# A nanobody interface on the helices of a Nitrosopumilus HPt domain

A helical glutamate distinguished the site on this HPt domain-containing protein from Nitrosopumilus: it met both the CDR2 and CDR3 loops of the starting nanobody. None of the binders described here was made or tested, and their structures and binding outcomes alike are computed.

Target sequence: MSDEFLAVATREIGEDLAGLEAIFTICKNDRDVISNADNFQKHTHKIRGLAPMMGKASLGKISGSLDTLLKTVLPGNDVDGIFDLLSEILPFMKSLMADDACDFLAVEEKISKIQNVSN

Starting nanobody: QVQLQESGGGLVQAGGSLRLSCAASGRPVSDYAMGWFRQAPGKEREFVAAIKRFTGRTNYADSVKGRFTISRDNAKNTVYLQMNSLKPEDTAVYYCAADVLAVREDDYDYWGQGTQVTVSS

Folding the sequences together gives this model.
């Protein structure tokens, strides 16, 4: 990968993280998150694709799990606690730009448990 | 791997107050969501209070709202449970717990050994 490509991809991931924060700032509860799930998902989808290419495997995996959860919400399924989840996971995702791999698997497992609540 | 040790339990008259401490070692408490749970004899362990890792938001069981307060002191690597207006029903072993996220009340990975609180009528 060229240095120029890595710089552009790093900037784009930063913009998508800021986009997630901006959407979350206007949310007050689970219903608001669900109403904006499509807007959140657009950002998580892009981060999911770009982060592994930047060597940010932890961010990519967390973004992928969150992306899948948001897709589940899009058909109108209730996800209890998604507001509280995002309030904690978005700062964690920003920290993973420093490739903090120590606890990302444990966090990913918590996200996966939410996805398995029904059925 | 974080280790948790509770202290501050004891015998207290109904209407009294106690403050429980949970000293952490091995990892900073700032790396975790922290919670307090309790178990009375013959009962299942129940949620009491939690404080979120990143936001610091707190939540409480209905039975303790307005009487108990969870707090965290990162400099001392300690979590507290201030218990006011104690009732005989609050008699239990109190456990400190930690989890990297704690999205749900029943989802904590690390636990202390517990401290006994006994409230006499």

That glutamate, target E88, was hydrogen-bonded to binder R53, F54 and T55 in CDR2. In CDR3, binder D99, D107 and D109 formed salt bridges with target K110, while binder V100, L101 and V103 supplied nonpolar contacts. Each variant was built from, and compared with, the current lead, the best design up to that point.

## CDR2 around target E88

For the F54K variant, the interface was predicted to bind far worse. Binder F54 had rested against target E88, P91 and F92, whereas the lysine variant could not be placed reliably. A flexible, charged chain probably suited the proline and phenylalanine rings poorly.

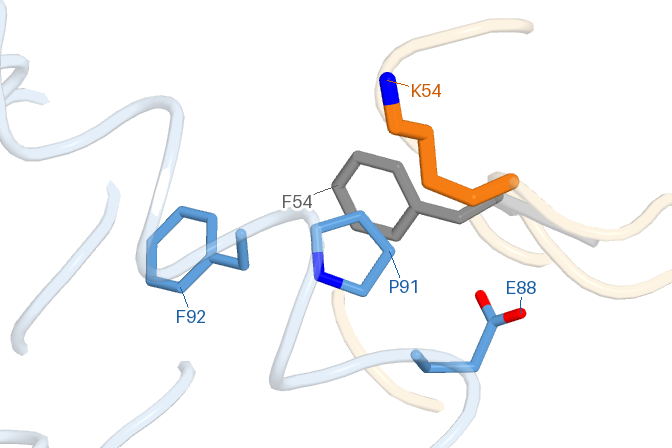
F54K laid onto the earlier pose, with the old side chain gray, the new one orange and target E88, P91 and F92 blue. Each close-up shows one of several predicted models, with close polar atoms joined by dashes; the text goes by what most predictions agree on, which may be fewer bonds.

Following F54E and D109Q, predicted binding was greatly reduced, and no dependable pose emerged. The pair replaced the ring beside target E88 with a like charge and neutralized a partner of target K110. Either could have contributed, and the starting design remained the lead.

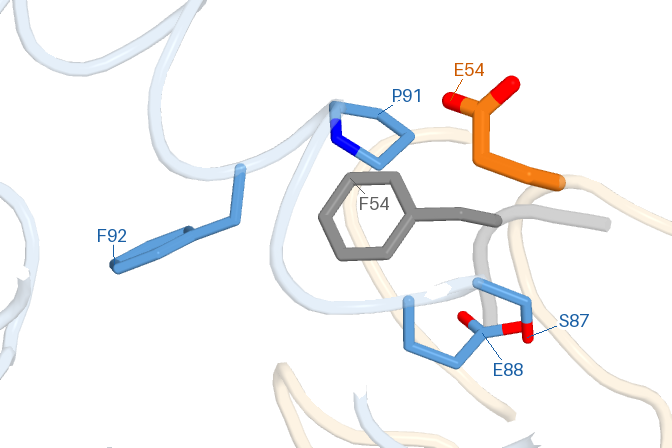
F54E with target S87, E88, P91 and F92.

The variant combining K52F and E105P was a better predicted binder than the current lead, and both substitutions were carried forward. Binder K52 had touched only target E88, while F52 also lay against D84. The broad ring may have covered this helix more fully, although P105, which like its predecessor made no lasting contact, could have helped by stiffening CDR3.

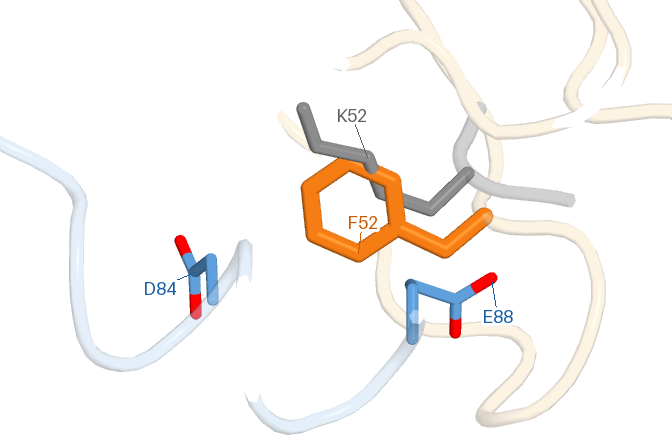
K52F with target D84 and E88.

Modelling indicated that F52L with D107S weakened the interface. The leucine kept target E88 but lost D84, and the serine kept a backbone hydrogen bond to target K110 without packing against it. Reduced coverage by either smaller side chain could explain the decline.

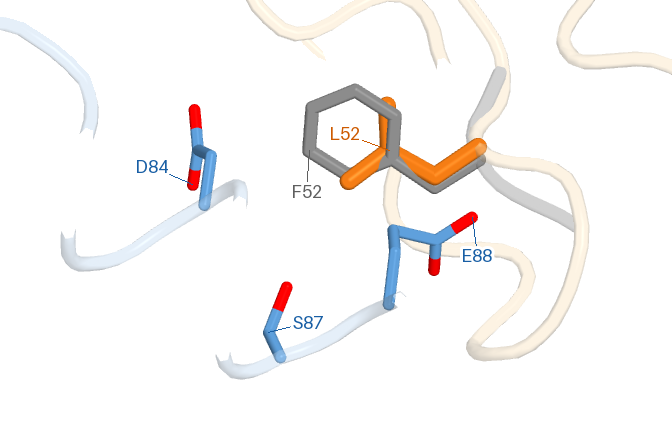
F52L with target D84, S87 and E88.

## The charged stretch of CDR3 and neighbouring CDR1

For the R104I and D107R variant, the computed interface bound far worse. Binder R104 had grazed target K110, K113, I114 and V117, whereas isoleucine brushed only I114. Binder R107 lost the backbone hydrogen bond to target K110 and scarcely reached it. New contacts appeared elsewhere, but plausibly failed to offset a positive charge beside the target's lysines.

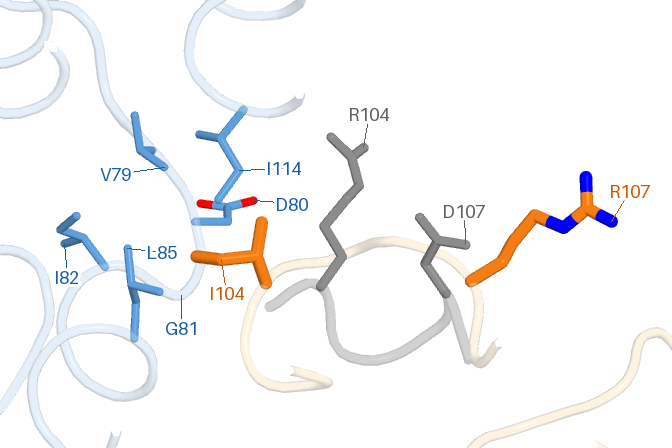
R104I and D107R, with the old binder laid onto the new pose, near target D80, L85 and I114.

Following A33G, predicted binding was enhanced, and this variant became the lead. Neither residue at this CDR1 position held a steady contact, so the effect was presumably indirect. Binder V103 gained packing against target D84 and E88, and binder R104 against target I114. Meanwhile, binder T55 left target S87, binder L101 left target E88, and binder D107 lost its backbone hydrogen bond to target K110. These exchanges did not clearly explain the gain.

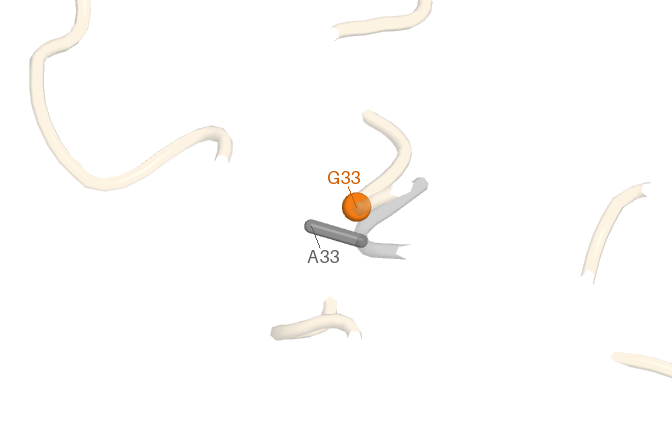
A33G, with no target residue close enough to be drawn.

Repeated on this background, R104I with D107R gave a far worse predicted binder than the current lead. Here binder R104 had formed a salt bridge with target D80, hydrogen-bonded to its backbone and lain along target I114 and V117; isoleucine merely grazed target K110. Binder R107 made a backbone hydrogen bond to K110 but gave up the aspartate's salt bridges with target K110 and K113, bringing like charge near the latter. Binder D109 also lost its bridge, suggesting broadly disrupted charge pairing.

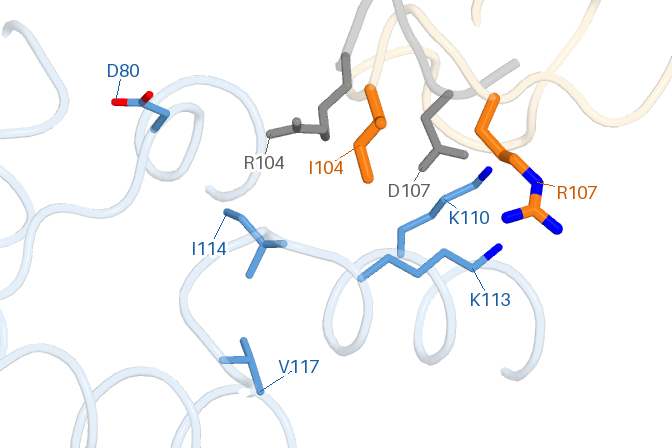
D107R and R104I with target D80, K110, K113, I114 and V117.

## Threonine and valines against the helices

According to the model, T55H with V103D severely weakened the interface, leaving no reliable pose. Binder T55 had hydrogen-bonded to target E88, and binder V103 had packed against target D84, L85 and E88. Losing the hydroxyl and placing an aspartate between acidic residues were both plausible causes.

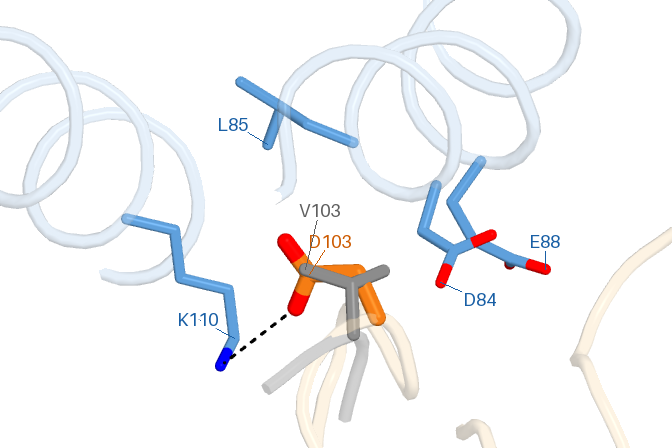
V103D with target D84, L85, E88 and K110.

For the V100G variant, the interface was expected to bind far worse. The binder's valine had covered target A106, V107 and K110, and without it the nanobody's placement became uncertain. Glycine probably left this patch uncovered and may also have loosened CDR3.

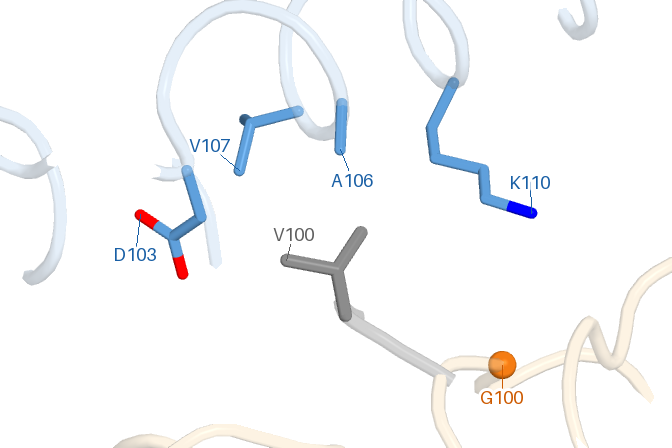
V100G laid onto the earlier pose, with target D103, A106, V107 and K110.

Following T55W and V103R, modelled binding was sharply reduced, again without a trustworthy pose. Tryptophan removed the hydroxyl that had engaged target E88, and arginine replaced the valine against target L85. Although arginine could complement the nearby acids, these positions may have lacked room for such large side chains.

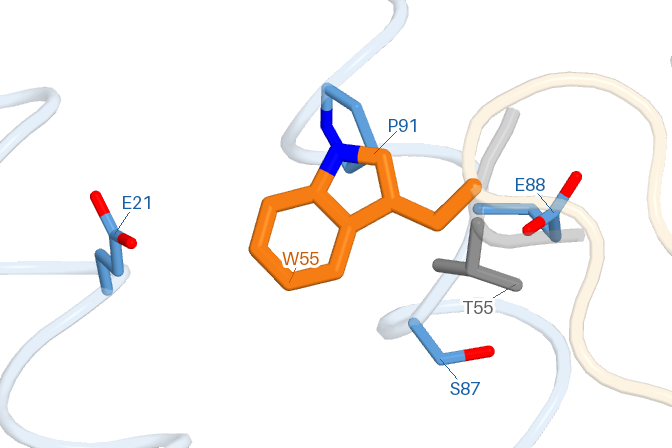
T55W laid onto the earlier pose, with target E21, S87, E88 and P91.

## Ring contacts and flanking salt bridges

The F52K and D107E variant was computed to be a far worse binder than the current lead. Lysine at binder position 52 lost target D84, while binder E107 preserved the salt bridges with target K110 and K113. Elsewhere, binder D109 lost its bridge and binder R104 left target I114. Either the missing ring or the longer acid could have been responsible.

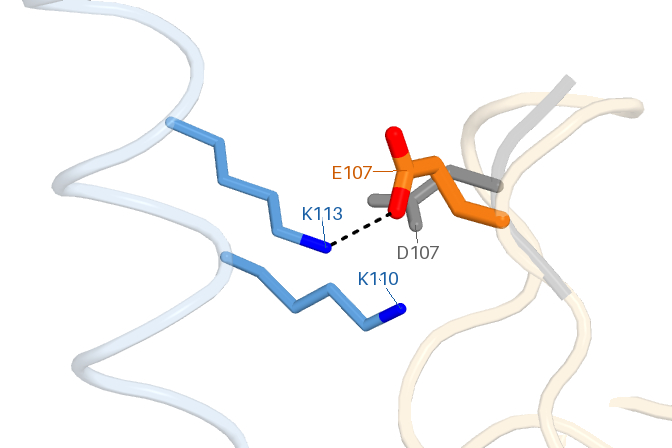
D107E with target K110 and K113.

The model suggested that F52L with F54Y weakened the interface. Binder Y54 reproduced the phenylalanine's contacts with target E88, P91 and F92, and binder L52 this time reached both target D84 and E88. Binder V103 lost E88, but other contacts were gained, so the pattern offered no clear explanation.

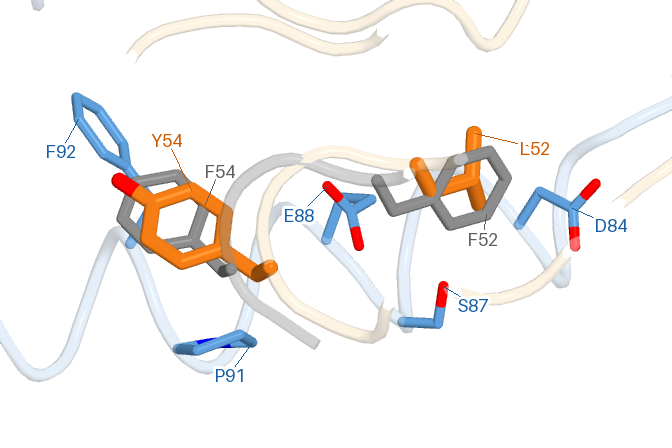
F54Y and F52L with target D84, S87, E88, P91 and F92.

For the F54K and R57W variant, the interface was predicted to bind far worse, and its geometry was unresolved. The pair removed the ring against target P91 and F92 and the charge paired with target D84. Because F54K alone had behaved similarly, the tryptophan's effect could not be judged.

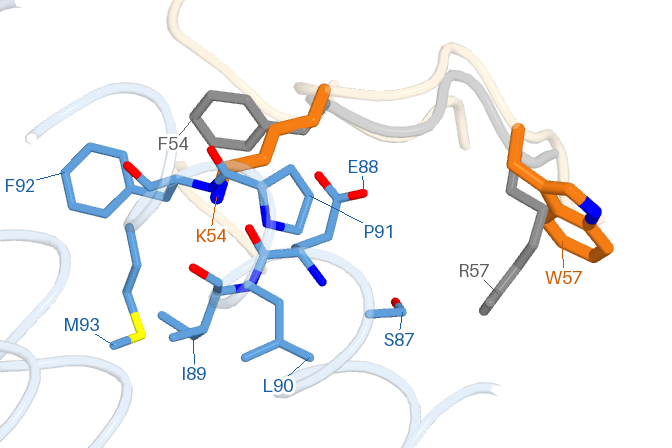
F54K and R57W laid onto the earlier pose, with target S87 through M93.

## The middle of CDR3 and the edge of CDR2

Following L101V and R104I, computed binding was greatly reduced. Binder V101 retained target I89 and V107 but no longer reached K110, which binder V100 also lost. Binder I104 settled against target K110 and K113, giving up the arginine's contacts with target D80, I114 and V117. Shorter reach and the lost salt bridge were both possible causes.

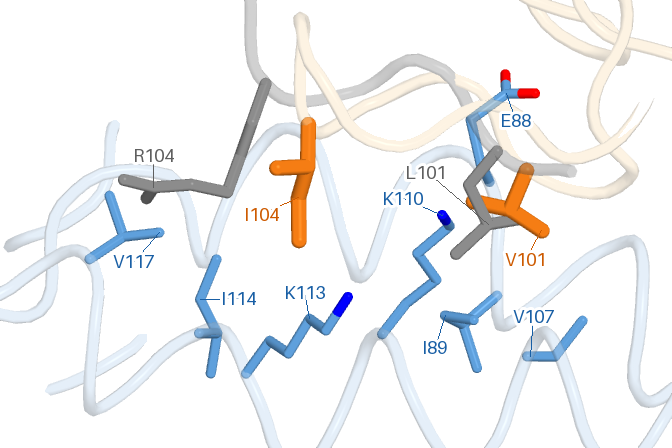
L101V and R104I with target I89, V107, K110, K113, I114 and V117.

The F54L and R57S variant was a far worse predicted binder than the current lead and had no credible pose. Leucine offered target P91 and F92 a nonpolar chain without a flat ring, and serine could not replace the salt bridge with target D84. Their effects could not be separated.

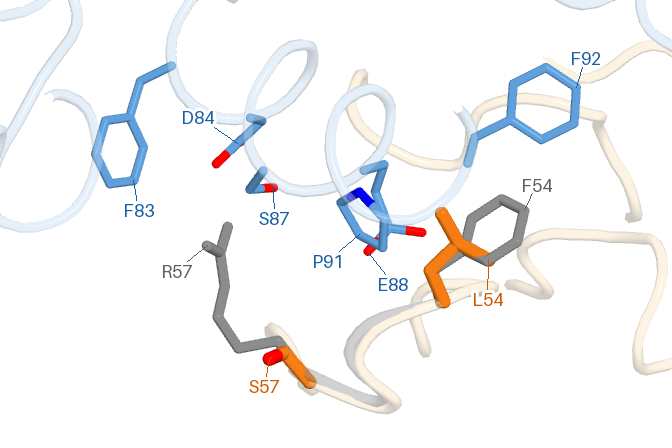
F54L and R57S laid onto the earlier pose, with target D84, E88, P91 and F92.

In the model, R57K with L101F strengthened the interface, and both substitutions were kept. Binder K57 preserved the salt bridge with target D84. Binder L101 had touched target I89, V107 and K110, whereas F101 gave up K110 and added target L85, E88 and F92. Fuller packing of this largely nonpolar surface was the likelier explanation, although neither substitution was examined alone.

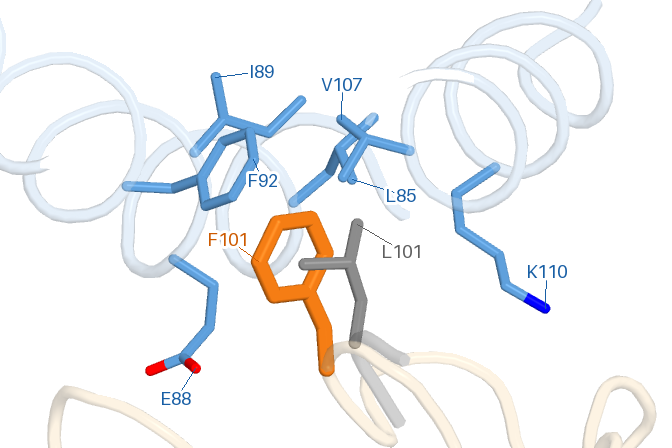
L101F with target L85, E88, I89, F92, V107 and K110.

## The interface as a whole

The best design carried A33G, K52F, R57K, L101F and E105P. It was predicted to bind far better than the starting nanobody, with a confidently modelled interface.

Final nanobody: QVQLQESGGGLVQAGGSLRLSCAASGRPVSDYGMGWFRQAPGKEREFVAAIFRFTGKTNYADSVKGRFTISRDNAKNTVYLQMNSLKPEDTAVYYCAADVFAVRPDDYDYWGQGTQVTVSS

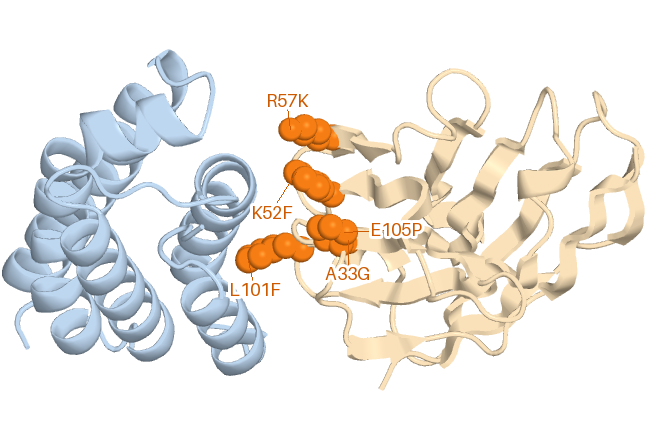
The final complex, with the target pale blue, the binder pale orange and side chains that differ from the start as orange spheres.

The predictions favored a packed core flanked by complementary charges. In the binder, this meant phenylalanine at position 54 against target P91 and F92, at 52 across target D84 and E88, and at 101 among target L85, I89, F92 and V107. The preferred design also had threonine at 55 to hydrogen-bond with target E88, compact valines at 100 and 103, and glycine at 33, away from direct contact. Basic binder residues at 53 and 57 met target D103 and D84, respectively, and binder aspartates at 99, 107 and 109 surrounded target K110.

The predictions disfavored variants that lost the rings at binder positions 52 or 54, removed the side chain at 100, enlarged 55, charged 103 or replaced D107. Variants containing R104I also fared poorly, although that arginine was not among the final contacts. Only F54K, A33G and V100G were examined alone, so the other preferences rested on paired substitutions or on contacts and are less certain.